Interviewer: The target is 6-carboxy-5,6,7,8-tetrahydropterin synthase from a Deltaproteobacteria bacterium.

Target sequence: MPVSNEQGGKKVVKGWGVRVCLEFSAAHHIRGYDGDCSRPHGHNFKLEVEATVPTLNKIGIALDFKDLKKMTKALIDRFDHQDLNTVAPFTDINPTAETLAQYFFEELERQVAANTATANMTLKRISVWENERSAATYGQV

Starting minibinder: GKRYTFELVVDGEPLEFDVTVDDDAEEPVTSEHEFVWVDEDGDTYTFTFILVTDENGELLEVEIWIEIRMKQ

A model of the two together, with the target as the first chain:
């Protein structure tokens, strides 16, 4: 029984939300003007990628997240087990949770829109957690 | 209760989800149902079905959320 089909009466499927979650481990430091920079230090960063699919009111939904998962994994693999300050664009931009979230969002949004398998999805937001209590979110809040 | 079976094809895999809702209520009811599936690559999918049903358990609204925690 497909989820989006109507089953008697006035049934409304409000839509589909997906969150893809990965972690990556990386070192970083924040560059400053005072002569002292924080020493390189590591985090197990957590990435959350949130997307939606348009509301459907008919039968037979096949959901395919393989390409979204692959895109997200490929992006994260560039940074996993790296010193972020040595990987573009963070060779020039301080690698903070905020700048990471913005970069990941802009890169994934471009890829999602360009791939026919993901083009019906709308990337809503990306959250980057440095620990269990601190995250930056970029996109629709 | 009243039983519904939801069928999804997720990443090519046909999945079935059985839920039971209150069919003898005073007012429409909202209920939440969670299911976990691990695919062949070890990625964990958590499906959350949020259903609104009337006093007789007839389905009024369905909302589905999927969280995918990729294996690493």
């Amino acid at each position: 029984m497909p989820v989006s089909n109507e089953q008697g009466g006035k049934k409304v499927v409000k839509g589909w939300g997906v969150r893809v979650c990965l972690e990556f481990s990386a070192a970083h430091h924040i560059r400053g003007y005072d002569g002292d920079c924080s020493r390189p230090h590591g985090h197990n960063f957590k990435l959350e990628v949130e997307a939606t699919v348009p509301t459907l009111n008919k039968i037979g939904i096949a959901l395919d997240f393989k390409d979204l998962k692959k895109m997200t994994k490929a992006l994260i693999d560039r940074f996993d087990h790296q010193d972020l300050n040595t990987v573009a664009p963070f060779t020039d931009i301080n690698p903070t949770a905020e700048t990471l979230a913005q970069y990941f969002f802009e890169e994934l949004e471009r890829q999602v829109a360009a791939n026919t398998a993901t083009a019906n999805m709308t990337l809503k937001r990306i959250s980057v957690w440095e620990n269990e209590r601190s995250a930056a979110t970029y996109g629709q809040v | 209760g009243k039983r519904y079976t939801f069928e999804l094809v997720v990443d090519g895999e046909p999945l079935e989800f059985d839920v039971t809702v209150d069919d003898d209520a005073e007012e429409p009811v909202t209920s939440e149902h969670e299911f976990v599936w691990v695919d062949e690559d070890g990625d964990t999918y958590t499906f959350t079905f949020i259903l609104v049903t009337d006093e007789n358990g007839e389905l009024l609204e369905v909302e589905i959320w999927i969280e995918i925690r990729m294996k690493q």

All the structures and binding effects we discuss are computed predictions rather than measurements.

The first candidate is M70Q. Tell me what it does to affinity for the target.

Designer: The binder's M70 sits in a loop, resting against target V20, L22 and K69, with a backbone hydrogen bond to C21. The replacement lowers predicted affinity, so methionine stays. Glutamine keeps those contacts and adds a hydrogen bond to the target's K69 backbone, but its polar amide probably suits the hydrophobic patch less well. Elsewhere, binder E67 loses its salt bridge to target R19.

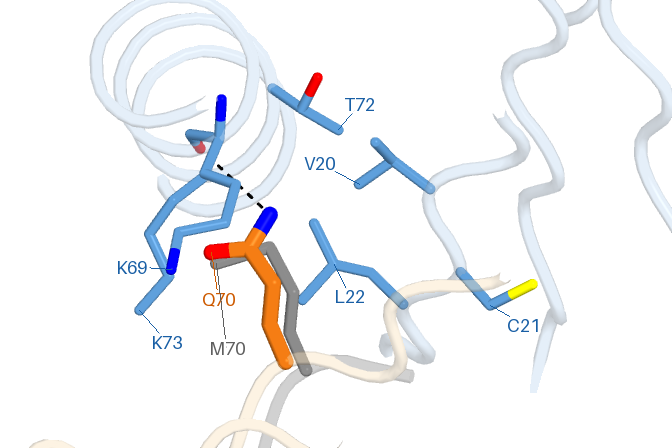
M70Q beside target V20, L22 and K69, with the old side chain gray, the new one orange and target residues blue. Here and below, any dashes link polar atoms that lie close in one sampled model; only those that persist from model to model count as bonds in the text.

Interviewer: Classify binding with I68V and M70E together as increased, decreased or unchanged.

Designer: Binder I68, in the fifth strand, touches target V18, V20, F65 and K69 and pairs its backbone with R19 and C21. It shares part of that surface with the methionine. Predicted binding is greatly decreased, and neither replacement is kept. No reliable bound arrangement emerges. Shortening one hydrophobic side chain and charging another may undermine the packing, but their effects can't be separated.

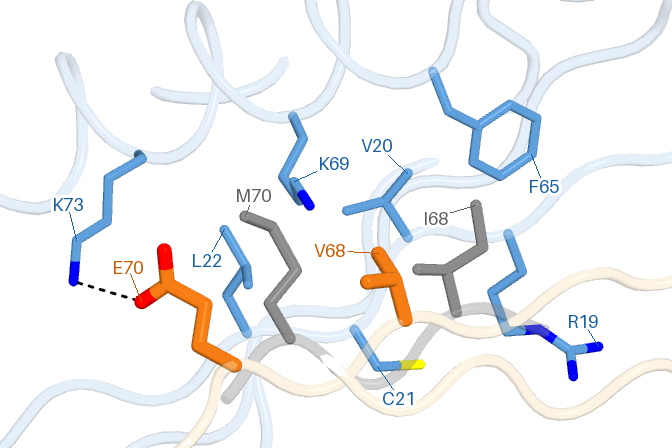
I68V and M70E with target V20, L22, F65 and K69.

Interviewer: Does D11R with I68F improve or worsen binding?

Designer: Alongside that isoleucine, this changes binder D11, a loop residue that hydrogen-bonds to the target backbone at L63 and F65 and forms a salt bridge with K69. The pair is predicted to worsen binding severely and is dropped. The binder's placement becomes uncertain. Arginine could repel the target lysine, and phenylalanine could crowd the strand pairing.

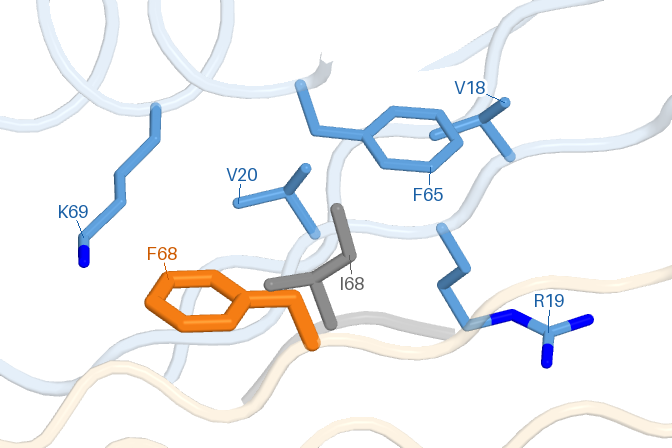
I68F among target V18, V20, F65 and K69.

Interviewer: True or false: R69I would boost the binder's affinity.

Designer: The binder's R69, in the fifth strand, only grazes target C21. False; predicted affinity stays about level, and arginine remains. Isoleucine makes the same glancing contact. Side chains alternate sides along a strand, so this one probably points away from the patch its neighbours cover.

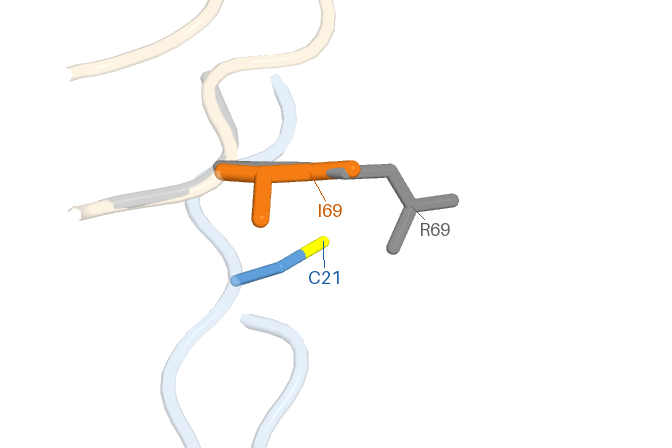
R69I next to target C21.

Interviewer: What does V9S do to affinity?

Designer: Binder V9, in the first strand, lies against target A62 and makes a backbone hydrogen bond with L63. Modelled affinity is essentially unchanged, so valine stays. Serine preserves both interactions, suggesting that the backbone matters more here than the side chain.

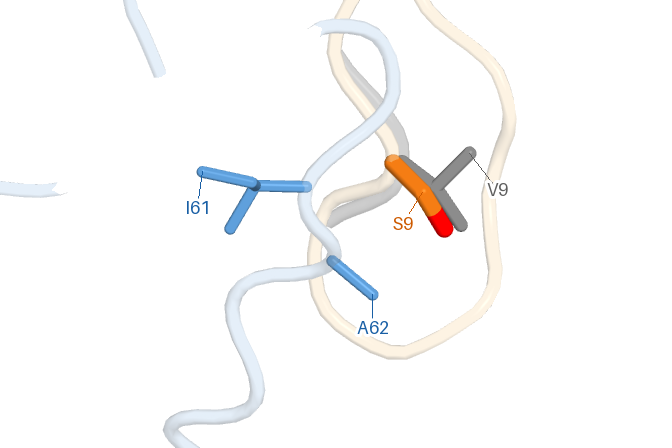
V9S alongside target I61 and A62.

Interviewer: How would you classify the effect of E7A with I66L?

Designer: Binder E7, in the first strand, has no lasting target contact. Binder I66, in the fifth, touches target F65 and pairs with the backbone of G17 and R19. Predicted binding is about unchanged, and neither is adopted. Alanine brushes target I61, while leucine keeps the old contacts and also reaches W16 and V18. Binder D11 loses its salt bridge, which might offset the added packing.

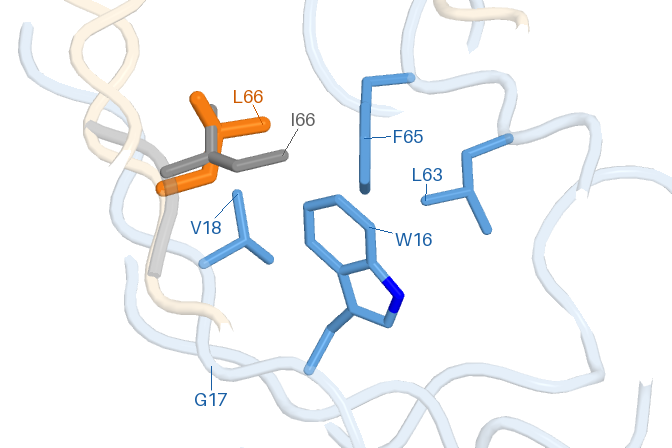
I66L with target W16, V18 and F65.

Interviewer: Does E7L alone improve or worsen binding?

Designer: It replaces the same unengaged glutamate. Neither; the prediction looks neutral, and the starting sequence remains the working design. Like alanine, leucine only skims target I61, probably too lightly to matter.

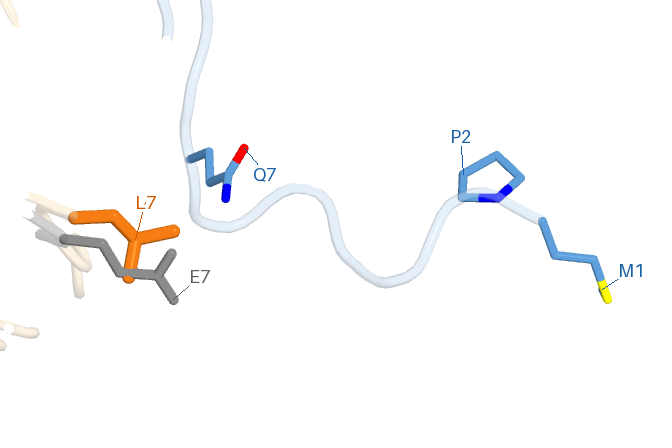
E7L with target M1, P2 and Q7.

Interviewer: True or false: Y4N would raise affinity.

Designer: Binder Y4 lies in the first strand, without a persistent partner on the target. True, predicted affinity goes up, and Y4N enters the working design. Asparagine has no steady partner either. A like-charge approach between binder E67 and target E48 disappears, but that also happens with the neutral R69I, so the contacts don't explain the gain.

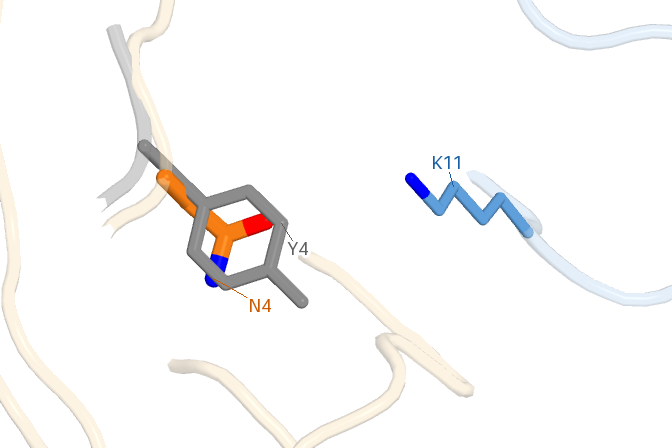
Y4N with target K11.

Interviewer: Tell me what F6I with L59Q does to affinity.

Designer: Binder F6, in the first strand, makes no consistent contact, and loop residue L59 lightly touches target K10 and K11. The pair raises computed affinity, and both carry forward. The new isoleucine stays out of the interface, the glutamine settles against target K11, and binder I64 gains a backbone hydrogen bond to target G15. Better strand pairing may contribute, though neither replacement can take the credit alone.

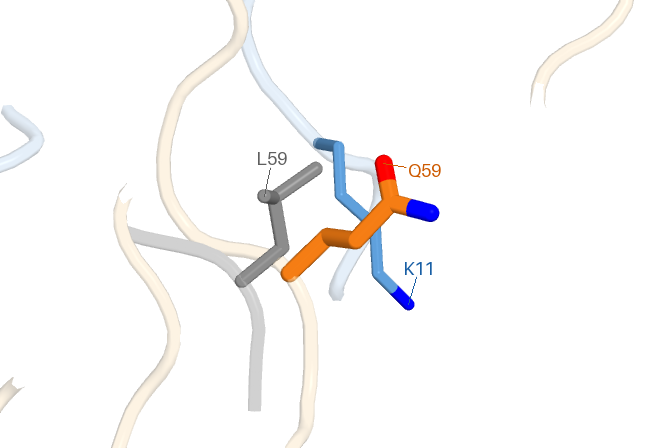
L59Q beside target K11.

Interviewer: With M70K, is binding increased, decreased or unchanged?

Designer: The methionine still covers target V20, L22 and K69. Binding is sharply decreased in the prediction, so M70 stays. Lysine keeps the backbone bond and touches target L22, K69 and K73, but no longer V20. It likely gives up hydrophobic packing while bringing positive charge close to the target's lysines.

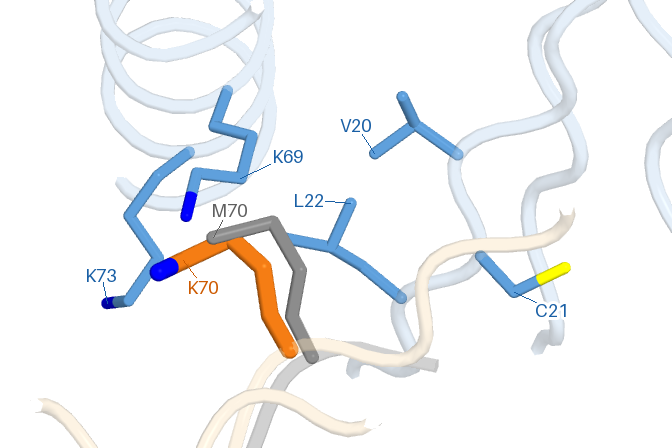
M70K among target V20, L22, K69 and K73.

Interviewer: Can you tell me whether I64K improves or worsens binding?

Designer: Binder I64, in the fifth strand, leans on target W16 and bonds to the backbone of G15 and G17. The replacement improves predicted binding and joins the working design. Lysine keeps the target W16 and G17 contacts and adds hydrogen bonds to T55 and the K14 backbone. Its hydrocarbon stem plausibly serves for packing while its tip reaches polar partners. Binder L8, F49 and I66 also gain contact with target W16, although contact with target K11 and pairing with V12 and G15 are lost.

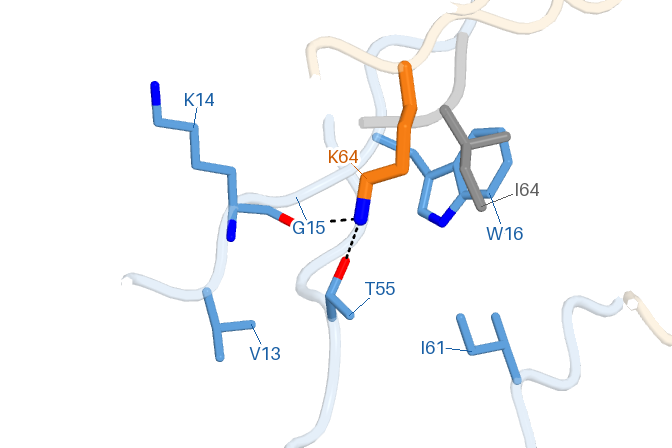
I64K with target K14, W16 and T55.

Interviewer: True or false: Q59L with M70W would boost affinity.

Designer: Binder Q59 now has no stable contact, while M70 occupies its patch at target V20 and L22. False; expected affinity falls steeply, and both are discarded. Leucine finds no partner. Tryptophan extends to target L68 and T72, but the backbone bond to C21 disappears, as does binder D11's salt bridge. The bulky ring may displace the backbone, though this candidate doesn't isolate it.

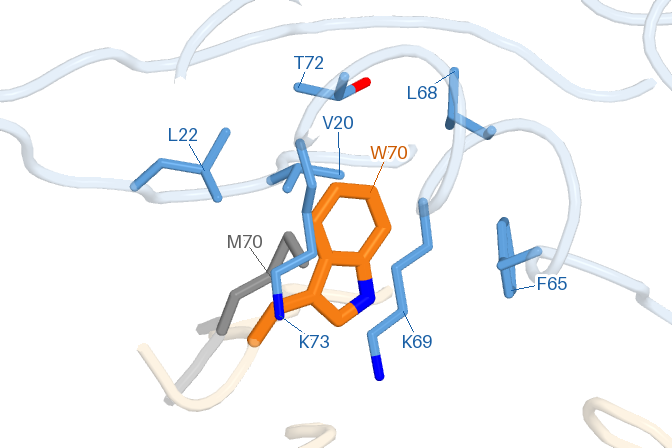
M70W among target V20, L22, L68, K69 and T72.

Interviewer: What does K64L do to affinity?

Designer: Binder K64 lies against target W16 and hydrogen-bonds with K14, G17 and T55. Leucine lowers modelled affinity, so lysine stays. The bonds from this position to target K14 and T55 vanish, and binder L8, F49 and I66 lose touch with W16, even as pairing with target V12 returns. This supports the idea that the position benefits from a polar tip, which leucine and isoleucine both lack.

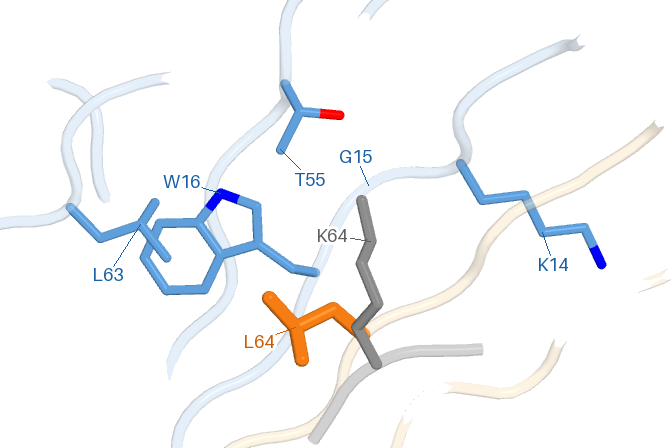
K64L with target K14, W16 and T55.

Interviewer: Classify the effect of L8T on binding.

Designer: Binder L8, in the first strand, contacts target W16 and I61. Predicted binding is roughly unchanged, and leucine is retained. Threonine keeps target W16 but loses I61, while binder V10 picks up target L63, perhaps compensating.

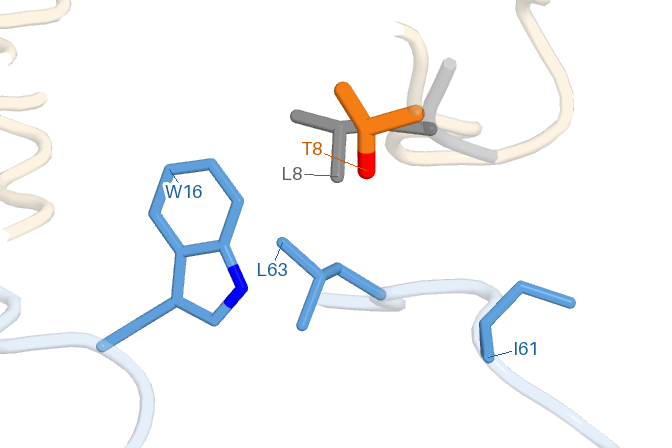
L8T near target W16, I61 and L63.

Interviewer: Does V9I with I68M improve or worsen binding?

Designer: In the working design, V9 pairs with target I61 and L63 and touches A62. Binder I68 pairs with target R19 and C21 and sits against V20 and F65. The combination worsens predicted binding and is set aside. All those contacts survive, and methionine adds target K69, so they offer no clear explanation. One possibility is that flexible methionine supports the strand less well than branched isoleucine, but V9I may contribute too.

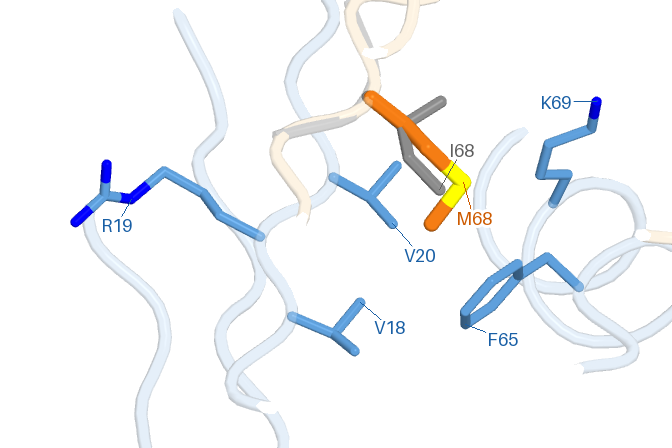
I68M with target V20, F65 and K69.

Interviewer: True or false: I68Q alone would increase affinity.

Designer: This removes the same isoleucine from target V20 and F65. False; predicted affinity drops a long way, and I68 stays. There is no dependable bound structure to inspect. Burying an amide among hydrophobic groups would probably cost hydrogen bonds to water without replacing them.

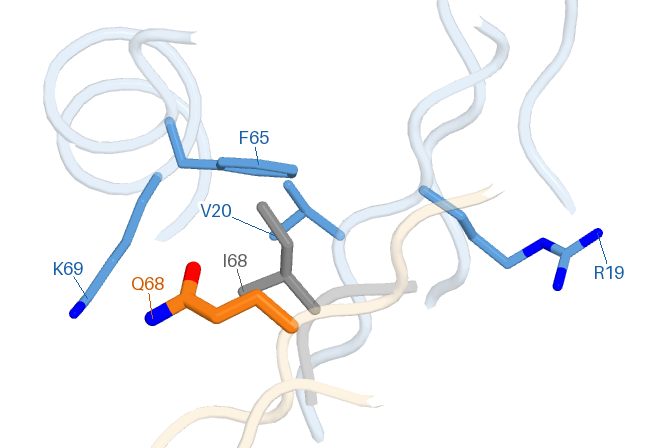
I68Q beside target V20 and F65.

Interviewer: Tell me what L8H with D11S does to affinity.

Designer: Binder L8 touches target W16 and I61, while binder D11 engages target L63, F65, K66 and K69. The pair greatly lowers computed affinity and isn't kept. Neither new residue holds a steady contact. The binder shifts, its V9 loses backbone pairing, and its W37 and F47 meet target I61 instead. Removing hydrophobic packing and a salt bridge together may release the first strand.

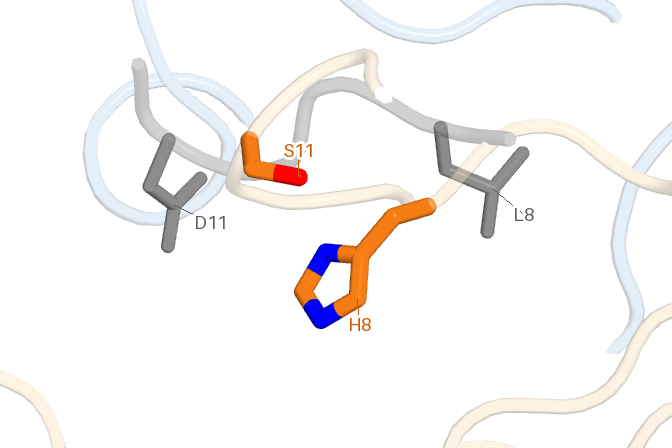
L8H and D11S, with the old binder overlaid on the new pose and no target residue near enough to draw.

Interviewer: Which design comes out best overall?

Designer: The one carrying Y4N, F6I, L59Q and I64K. It is predicted to bind far better than the start, with a confidently modelled interface.

Its sequence is: GKRNTIELVVDGEPLEFDVTVDDDAEEPVTSEHEFVWVDEDGDTYTFTFILVTDENGEQLEVEKWIEIRMKQ

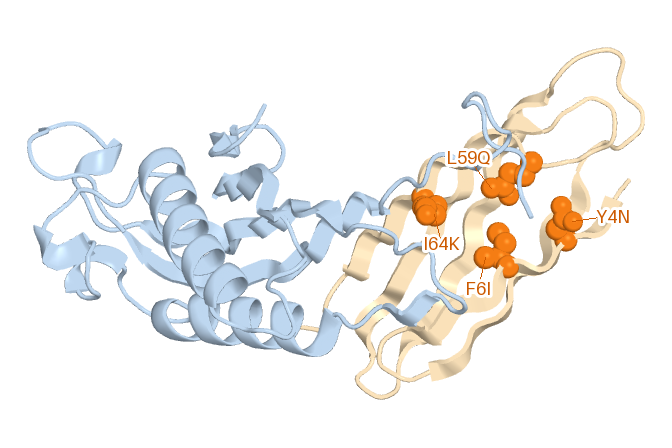
The whole final complex, with the target pale blue, the binder pale orange and side chains that differ from the start as orange spheres.

Interviewer: What does this target want from a binder?

Designer: The predictions favor backbone pairing along two stretches: the binder's fifth strand and following loop against target G17 to C21, and its first strand against target I61 to L63. Over the hydrophobic surface of target V20, L22 and F65, they favor isoleucine at binder position 68 and methionine at 70. Polar replacements at either, and lysine at 70, weaken predicted binding. Other hydrophobic shapes there also look risky, though they appear only in paired replacements.

At binder position 64, the preference is for lysine, long enough to lie along target W16 and polar enough to bond with T55 and the K14 backbone. Binder D11, D39 and D43 supply negative charge around target K69, and both candidates that replace D11 fare much worse, each with another change alongside. Binder positions 7, 8, 9, 66 and 69 tolerate some variation. The predictions also favor N4 and the I6 and Q59 pair, although none steadily touches the target in the final design.